Mutations in a minibinder against a Rhodospirillales DUF924 protein

An arginine near the target's C terminus, set in a loop between two phenylalanines, is the most distinctive residue of this site, which also takes in nearby helices and loops. The target is a DUF924 domain-containing protein from Rhodospirillales, possibly a single domain of it. All structures and binding effects here are a model's predictions, presumably reasonable but never measured.

Target sequence: MDVVSRVLKFWYGEEPLDLAADGNYRAAWFKKNDAFDQAIRSCFENDVLAAADGKLDDLKETTAGVLTFCILLDQFPRNLYRGSPQAFAGDPIALETAKDAIARGLDQKLGKTRRMFIYLPFEHSENVDDQITAVELFKTLEDEKTYRYALEHYYIISRFGRFPGRNVALGRESSKEEIRFLEKFRAF

Starting binder sequence: DELSELLEILIDFQDDFSQEFFLLFIRNGGDVEEFAKFVKQGSPTYDEVIDFLYEYIHDLRDDDDDDR

Co-folded model of the target and the binder:
């Protein structure tokens, strides 16, 4: 079974999988869970490494491939490499892929819970212009919860220019203001 | 009427998203009289207004949504 089918079957758990349908929100996507992390490691770590090494660039030719590529580089590293810079190392590649896919209209072929994973690389960027784009993109999903999270990410970047929650993992020294923020609020 | 006045204040900040935070605040049951008192009596800066609204929005998070 090819990597696209394996990743999307695991991520969505839908049978049959119809990417044009909106699908269902799954709490497992955003919840810290050791068993879920271990499943991703056992099944997909080699695919994450291959994508990061440029060996899966052919995936970028199709809508399903682009979605898979974004999951492999924007989502799975967070499950695999918690507390390490490697958790975020794929983000620039996933973002570039998402920008290209949107310019080609590939995201418009996807239902809401598929499109959100093409848009999340923008939400994860430490660049304020990408955050503005993320808010605009998540607004199109017409889902208040995902839109609220996009606005929260935008707030953090507009205030600090970076995500203070990543500072420890990235070896970055937090400012006094960032420390006060982290003491009061749950970080991303 | 009070809502319109508050929106005009937010527009004067020339902020792209302060109005979006305020609309989320309203839609999710935020106390408009409390916000109006904060804005009108305290003369807060833009950052203080956005911090007020962000604190409310943050408290709407699901307990287990850690990996967003």
């Amino acid at each position: 079974m090819d990597v696209v089918s394996r990743v999307l079957k695991f991520w969505y758990g839908e049978e049959p999988l119809d990417l044009a349908a909106d699908g269902n929100y799954r709490a497992a996507w955003f919840k810290k869970n050791d068993a879920f992390d271990q499943a991703i490691r056992s099944c997909f770590e080699n695919d994450v490494l291959a994508a990061a090494d440029g060996k899966l660039d052919d995936l970028k030719e199709t809508t399903a491939g682009v979605l898979t590529f974004c999951i492999l580089l924007d989502q799975f590293p967070r499950n695999l490499y918690r507390g390490s810079p490697q958790a975020f190392a794929g983000d620039p590649i996933a973002l570039e892929t998402a920008k290209d896919a949107i310019a080609r209209g590939l995201d418009q072929k996807l239902g809401k819970t598929r499109r959100m994973f093409i848009y999340l690389p923008f939400e994860h960027s430490e660049n304020v212009d990408d955050q503005i784009t993320a808010v605009e993109l998540f607004k199109t999903l017409e889902d208040e919860k995902t839109y609220r999270y996009a606005l929260e990410h935008y707030y953090i970047i507009s205030r600090f220019g970076r995500f203070p929650g990543r500072n420890v993992a990235l070896g970055r020294e937090s400012s006094k203001e960032e420390i006060r923020f982290l003491e009061k609020f749950r970080a991303f | 009427d009070e809502l319109s006045e508050l929106l005009e204040i937010l527009i004067d900040f020339q902020d792209d998203f302060s109005q979006e935070f305020f609309l989320l605040f309203i839609r999710n049951g935020g106390d408009v009289e409390e916000f109006a008192k904060f804005v009108k009596q305290g003369s807060p800066t833009y950052d203080e207004v956005i911090d007020f609204l962000y604190e409310y929005i943050h408290d709407l998070r699901d307990d287990d949504d850690d990996d967003r």

The 68-residue binder meets the target with its second helix, its fourth helix and an acidic tail spanning residues 61 to 68. Each step mutates the parent, meaning the best design so far, and is compared with it.

The first step changes asparagine 28 to lysine and arginine 61 to glutamine, and predicted affinity decreases sharply. In the second helix, Lys28 loses the hydrogen bond to target Glu144. In the tail, Arg61 formed a salt bridge with target Glu152, bonded to the backbone of Arg186 and lay against Tyr149 and Phe188. The shorter, neutral glutamine touches only target Arg148. Either loss could be responsible, and both mutations are dropped.

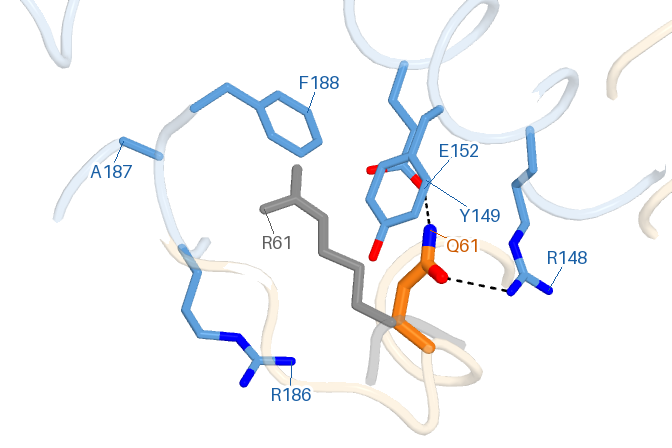
Arginine 61 to glutamine near target Glu152 and Arg186, with the old side chain gray, the new one orange and target residues blue. Dashes in these pictures mark polar contacts in a single prediction; only those that persist from model to model count as bonds in the text.

Mutating the tail's aspartate 65 to phenylalanine and aspartate 66 to asparagine gives a poorer predicted binder. Phe65 rests against target Phe30, Lys145 and Tyr149, but the salt bridges to target Lys145 and Arg186 disappear, as does the backbone bond from position 66 to Phe30. Aromatic contact apparently fails to repay these polar losses.

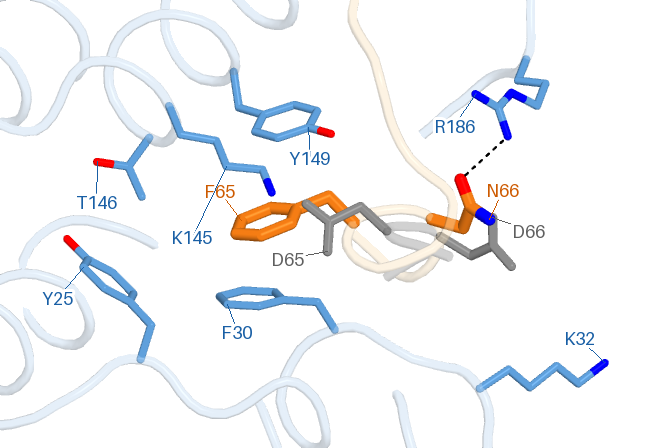
Aspartate 65 to phenylalanine and aspartate 66 to asparagine, with target Phe30, Lys145, Tyr149 and Arg186.

With leucine 60 to phenylalanine, at the end of the fourth helix, the design is predicted to bind more weakly. Leu60 lay against target Arg148 and bonded to it through the backbone. The ring hardly reaches that arginine, suggesting that it fits poorly here.

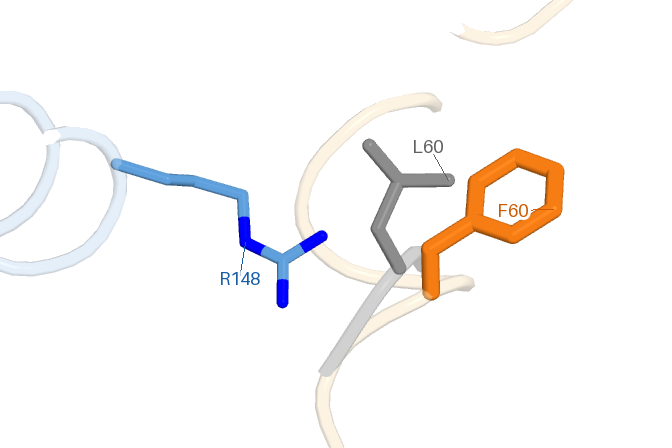
Leucine 60 to phenylalanine, beside target Arg148.

Phenylalanine 21 to methionine together with arginine 68 to histidine yields a better predicted binder. Met21, in the second helix, keeps contact with target Leu151 but leaves Tyr155. The terminal His68 stays among target Phe30, Tyr149 and Phe188, retains hydrogen bonds to Tyr25 and His124, and adds a backbone bond to His153. It also removes a positive charge close to target Lys145, which may help, although neither mutation is tested alone. This design becomes the parent.

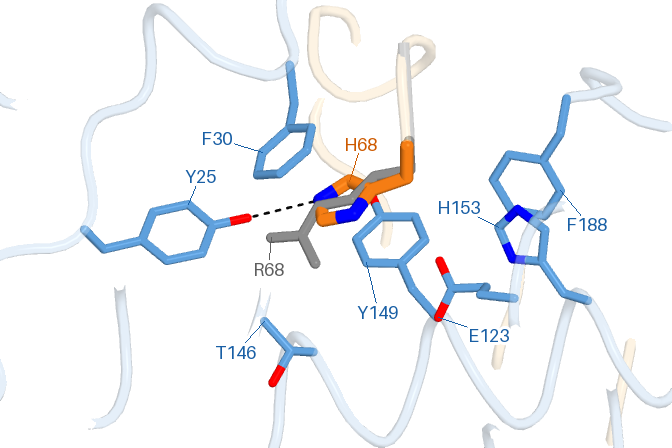
Arginine 68 to histidine, among target Tyr25, Phe30, Tyr149, His153 and Phe188.

Predicted affinity decreases with isoleucine 50 to methionine and aspartate 65 to glutamate. Met50, in the fourth helix, still touches target Tyr155, while Glu65 keeps the salt bridge to target Lys145 and gains a hydrogen bond to Tyr149. Neighboring tail residues lose links to target Arg186 and Phe30, but the mutated residues' own contacts do not explain the decline.

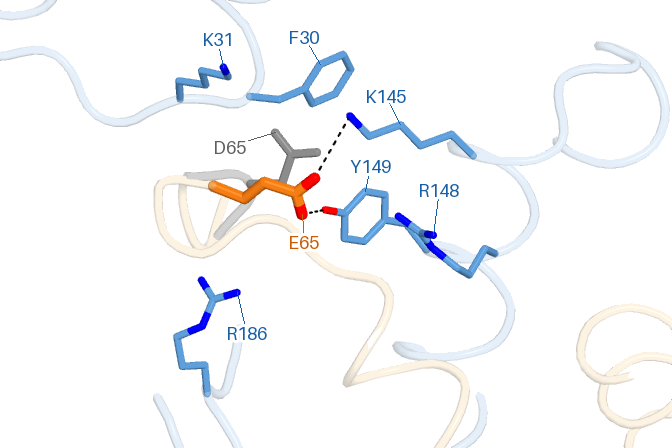
Aspartate 65 to glutamate, with target Lys145 and Tyr149.

The pair phenylalanine 17 to leucine and isoleucine 57 to phenylalanine is predicted to bind much more weakly. From the second helix, Phe17 spanned target Leu151, Tyr154 and Tyr155, whereas leucine reaches only Tyr154. Phe57, in the fourth helix, meets target Arg148 and Glu152 just as isoleucine did. Reduced cover of the hydrophobic patch is a plausible cause, though the added bulk at 57 may contribute.

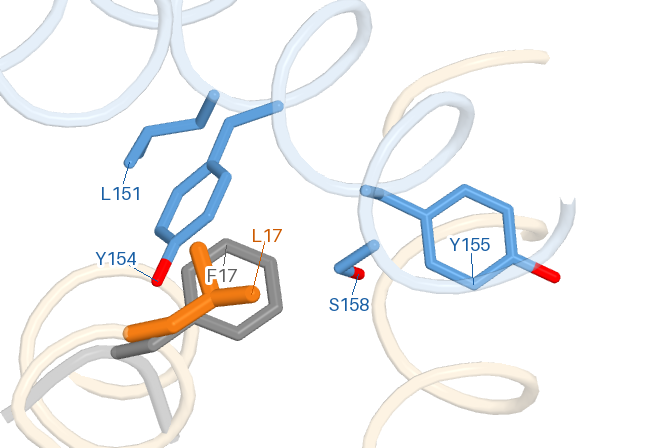
Phenylalanine 17 to leucine, against target Leu151, Tyr154 and Tyr155.

Changing aspartate 63 to tyrosine and histidine 68 to leucine makes a poorer predicted binder. Tyr63 trades a backbone bond to target Arg186 for contact with Ala27, Phe30, Lys31 and Lys145. Leu68 reaches target Leu120 but loses Phe188 and the hydrogen bonds to Tyr25 and His124. Once more, new nonpolar contact in the tail seems not to offset lost polar bonds.

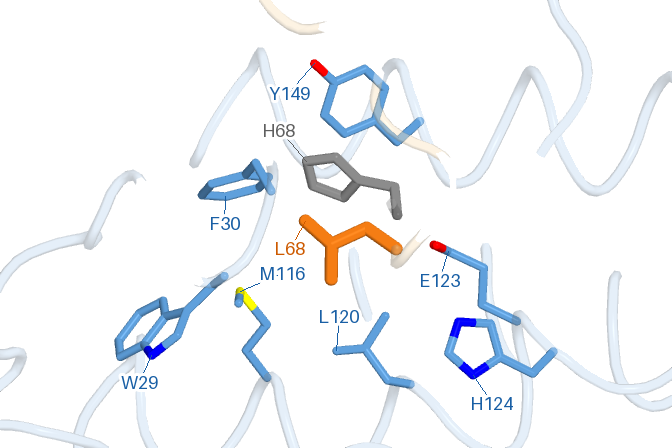
Histidine 68 to leucine, among target Phe30, Leu120, His124 and Tyr149.

Glutamate 55 to tyrosine, in the fourth helix, causes a large decrease in predicted affinity. Both side chains lie against target Phe185, but only glutamate forms a salt bridge with Lys184. No other contact changes, which points to the charge pair as important.

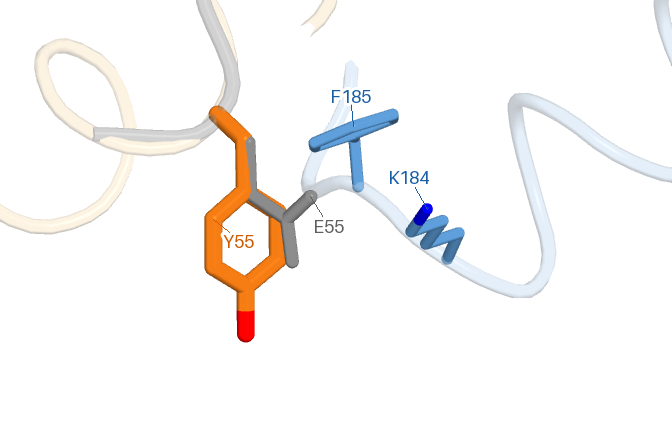
Glutamate 55 to tyrosine, beside target Lys184 and Phe185.

Aspartate 62 to glutamate leaves predicted affinity essentially unchanged. This tail residue keeps its backbone bond to target Arg186, and the longer acid reaches Lys145. The added salt bridge brings no evident benefit, so the parent stays.

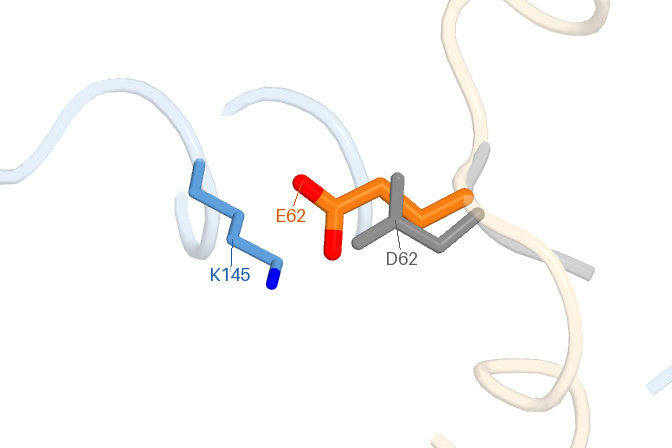
Aspartate 62 to glutamate, near target Lys145.

Combining glutamate 55 to leucine with aspartate 66 to glutamate gives a much poorer predicted binder. Like tyrosine, Leu55 preserves contact with target Phe185 but cannot pair with Lys184. Glu66 exchanges the salt bridge to target Arg186 for a backbone bond to Phe30. The earlier result at position 55 makes its lost charge the likelier cause.

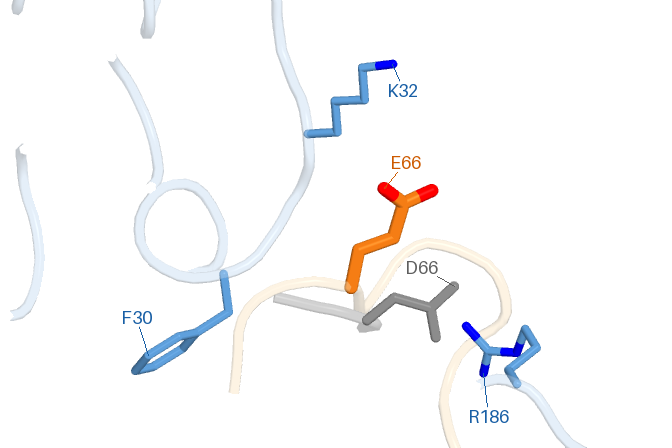
Aspartate 66 to glutamate, with target Phe30, Lys32 and Arg186.

When arginine 27 to aspartate accompanies arginine 61 to glutamine, predicted affinity decreases steeply. Arg27, in the second helix, only grazed target Glu144, and aspartate now places a like charge beside it. Gln61 hydrogen bonds to target Arg148, Tyr149 and Glu152, yet lacks the Glu152 salt bridge and the contacts with Arg186 and Phe188. Both Gln61 designs fare badly, which implicates the loss of arginine, although each carries a second mutation.

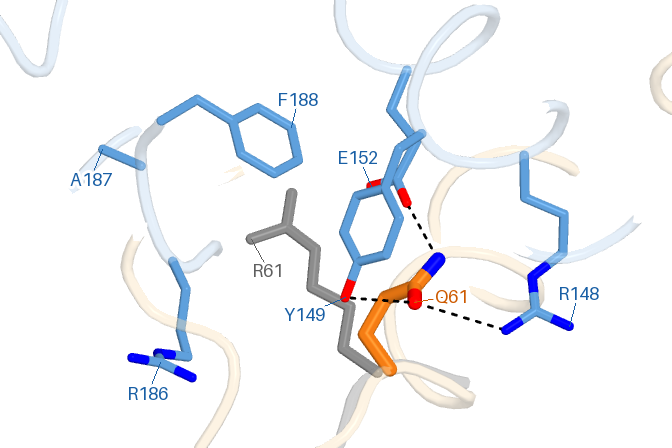
Arginine 61 to glutamine, with target Arg148, Tyr149, Glu152, Arg186 and Phe188.

A design with aspartate 64 to glutamate is predicted to bind about as tightly as the parent. The tail residue still touches target Lys31 and now forms a salt bridge with it, perhaps too exposed to water to count for much. The mutation is not kept.

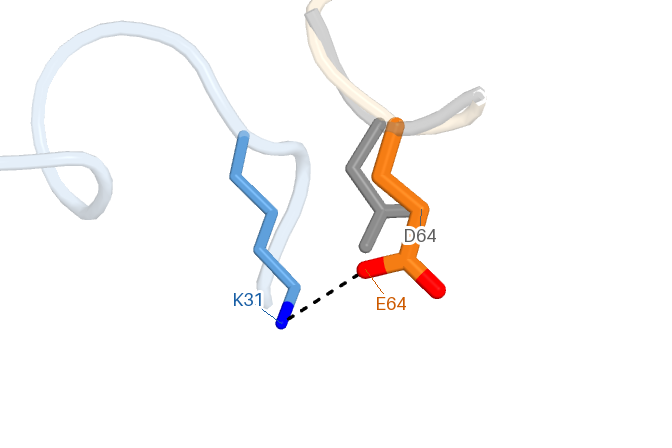
Aspartate 64 to glutamate, beside target Lys31.

On its own, aspartate 66 to glutamate makes little difference to predicted affinity and is set aside. It again swaps the salt bridge to target Arg186 for a backbone bond to Phe30. Because this exchange is tolerated, leucine 55 probably accounts for the large loss when the two were combined.

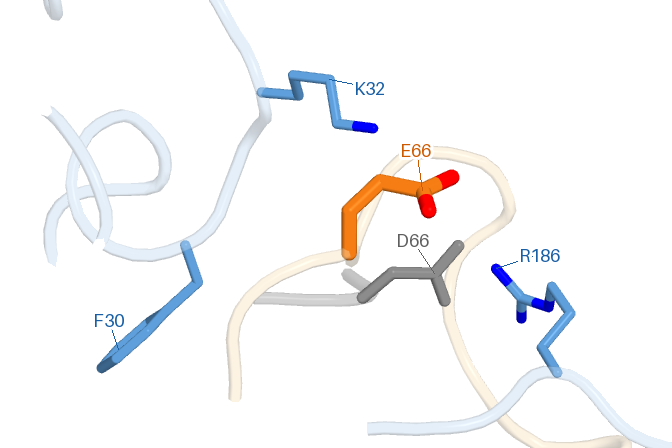
Aspartate 66 to glutamate, near target Phe30 and Arg186.

Aspartate 51 to tyrosine with aspartate 65 to glutamate is neither a better nor a poorer predicted binder, and the parent is retained. In the fourth helix, position 51 gives up its hydrogen bond to target Tyr155, bonding instead to Lys184 and touching Phe185. Glu65 again engages target Lys145 and Tyr149. This hints that methionine 50 caused the earlier decline, unless Tyr51 is masking a cost of Glu65.

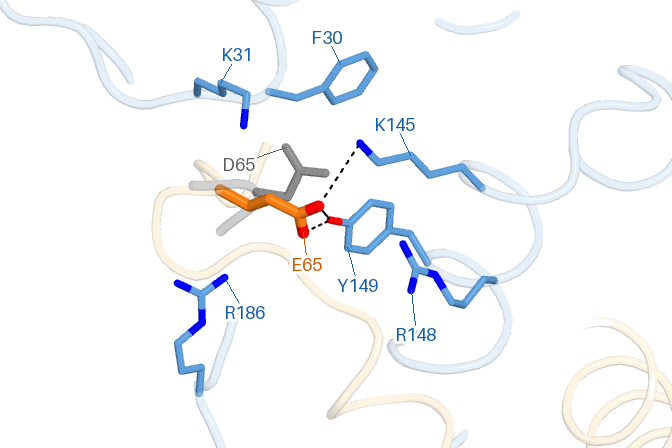
Aspartate 65 to glutamate, near target Lys145, Arg148 and Tyr149.

Leucine 24 to alanine, in the second helix, is predicted to bind more tightly. Leucine touched target Glu144, Arg148 and Leu151, and alanine makes scarcely any contact. However, binder Arg27 and Asn28 now settle against target Glu144, with Arg27 forming a salt bridge. Removing bulk may let this end of the helix sit closer. The design becomes the new parent.

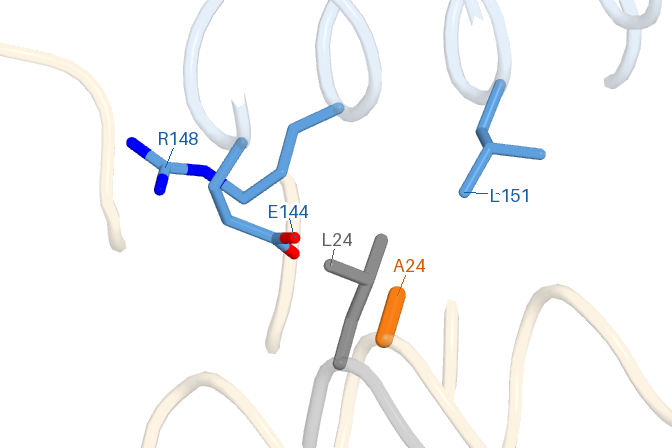
Leucine 24 to alanine, facing target Glu144, Arg148 and Leu151.

Predicted affinity decreases greatly with leucine 60 to valine. Valine still touches target Arg148, so its own contact does not explain the result. Elsewhere, binder Tyr54 loses a hydrogen bond to target Glu152, and binder Asp67 leaves target Phe30. A β-branched residue, less suited to a helix, may disturb the point where the tail emerges.

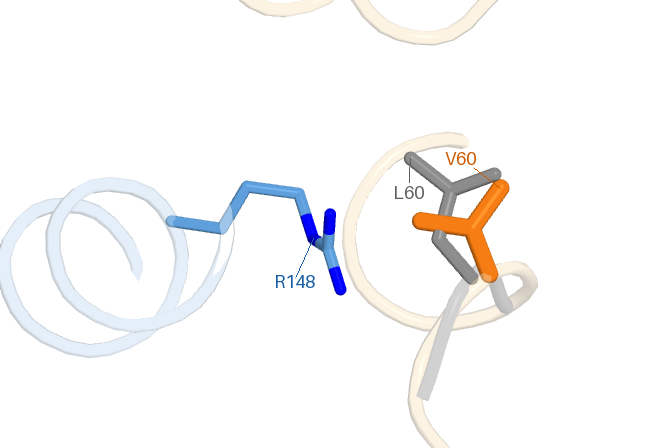
Leucine 60 to valine, beside target Arg148.

Repeated in the new parent, aspartate 64 to glutamate again leaves predicted affinity about level and is not adopted. Here aspartate already forms a salt bridge with target Lys31. Glutamate loses that bridge but still touches the lysine, and gains a backbone bond to target Arg186. Either acid appears to serve.

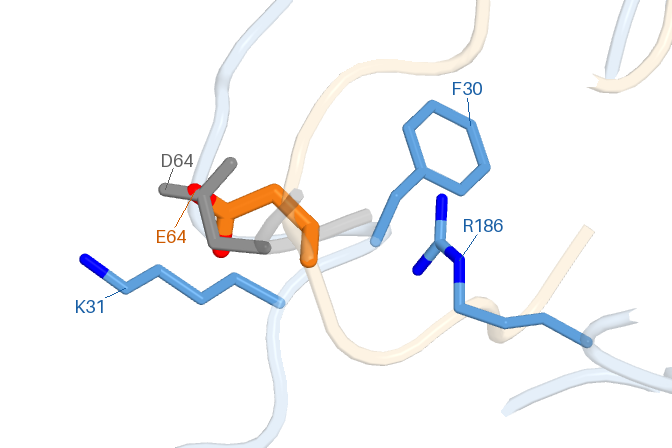
Aspartate 64 to glutamate, with target Phe30, Lys31 and Arg186.

The best design carries phenylalanine 21 to methionine, leucine 24 to alanine and arginine 68 to histidine. It is a far better predicted binder than the starting design, and its interface is modelled with confidence.

Final binder sequence: DELSELLEILIDFQDDFSQEMFLAFIRNGGDVEEFAKFVKQGSPTYDEVIDFLYEYIHDLRDDDDDDH

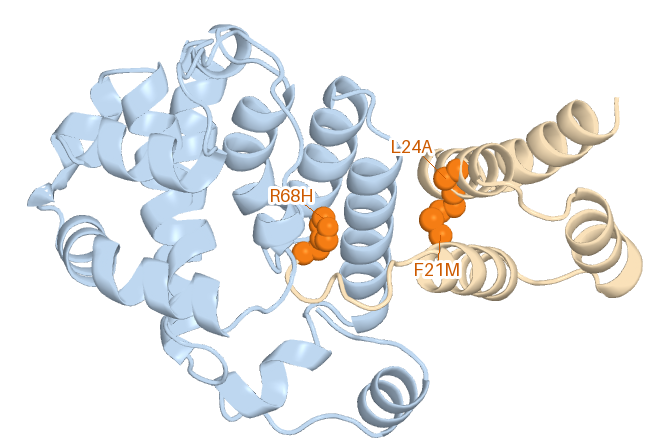
The whole final complex, with the target pale blue, the binder pale orange and side chains that differ from the start as orange spheres.

Along the binder's helices, the predictions favor an acid at 55 to pair with target Lys184, leucine at 60 against Arg148, and a small side chain at 24, with Arg27 and Asn28 engaging target Glu144. Binder Tyr54 and Glu20, never mutated, respectively lie against target Tyr155, Phe181 and Phe185 and pair with Lys139. Paired mutations suggest, less directly, an aromatic ring at 17 over target Leu151, Tyr154 and Tyr155, and arginine at 61 between Glu152 and Arg186. Histidine at 68, among the target's aromatic rings, is favored together with methionine at 21.

The predictions also favor a tail that stays acidic beside target Lys31, Arg82, Lys145 and Arg186, with either acid acceptable at 62, 64 and 66. They argue against uncharged residues at 55, phenylalanine or valine at 60 and, more tentatively, glutamine at 61, an acid at 27, or hydrophobic replacements for the tail's polar residues.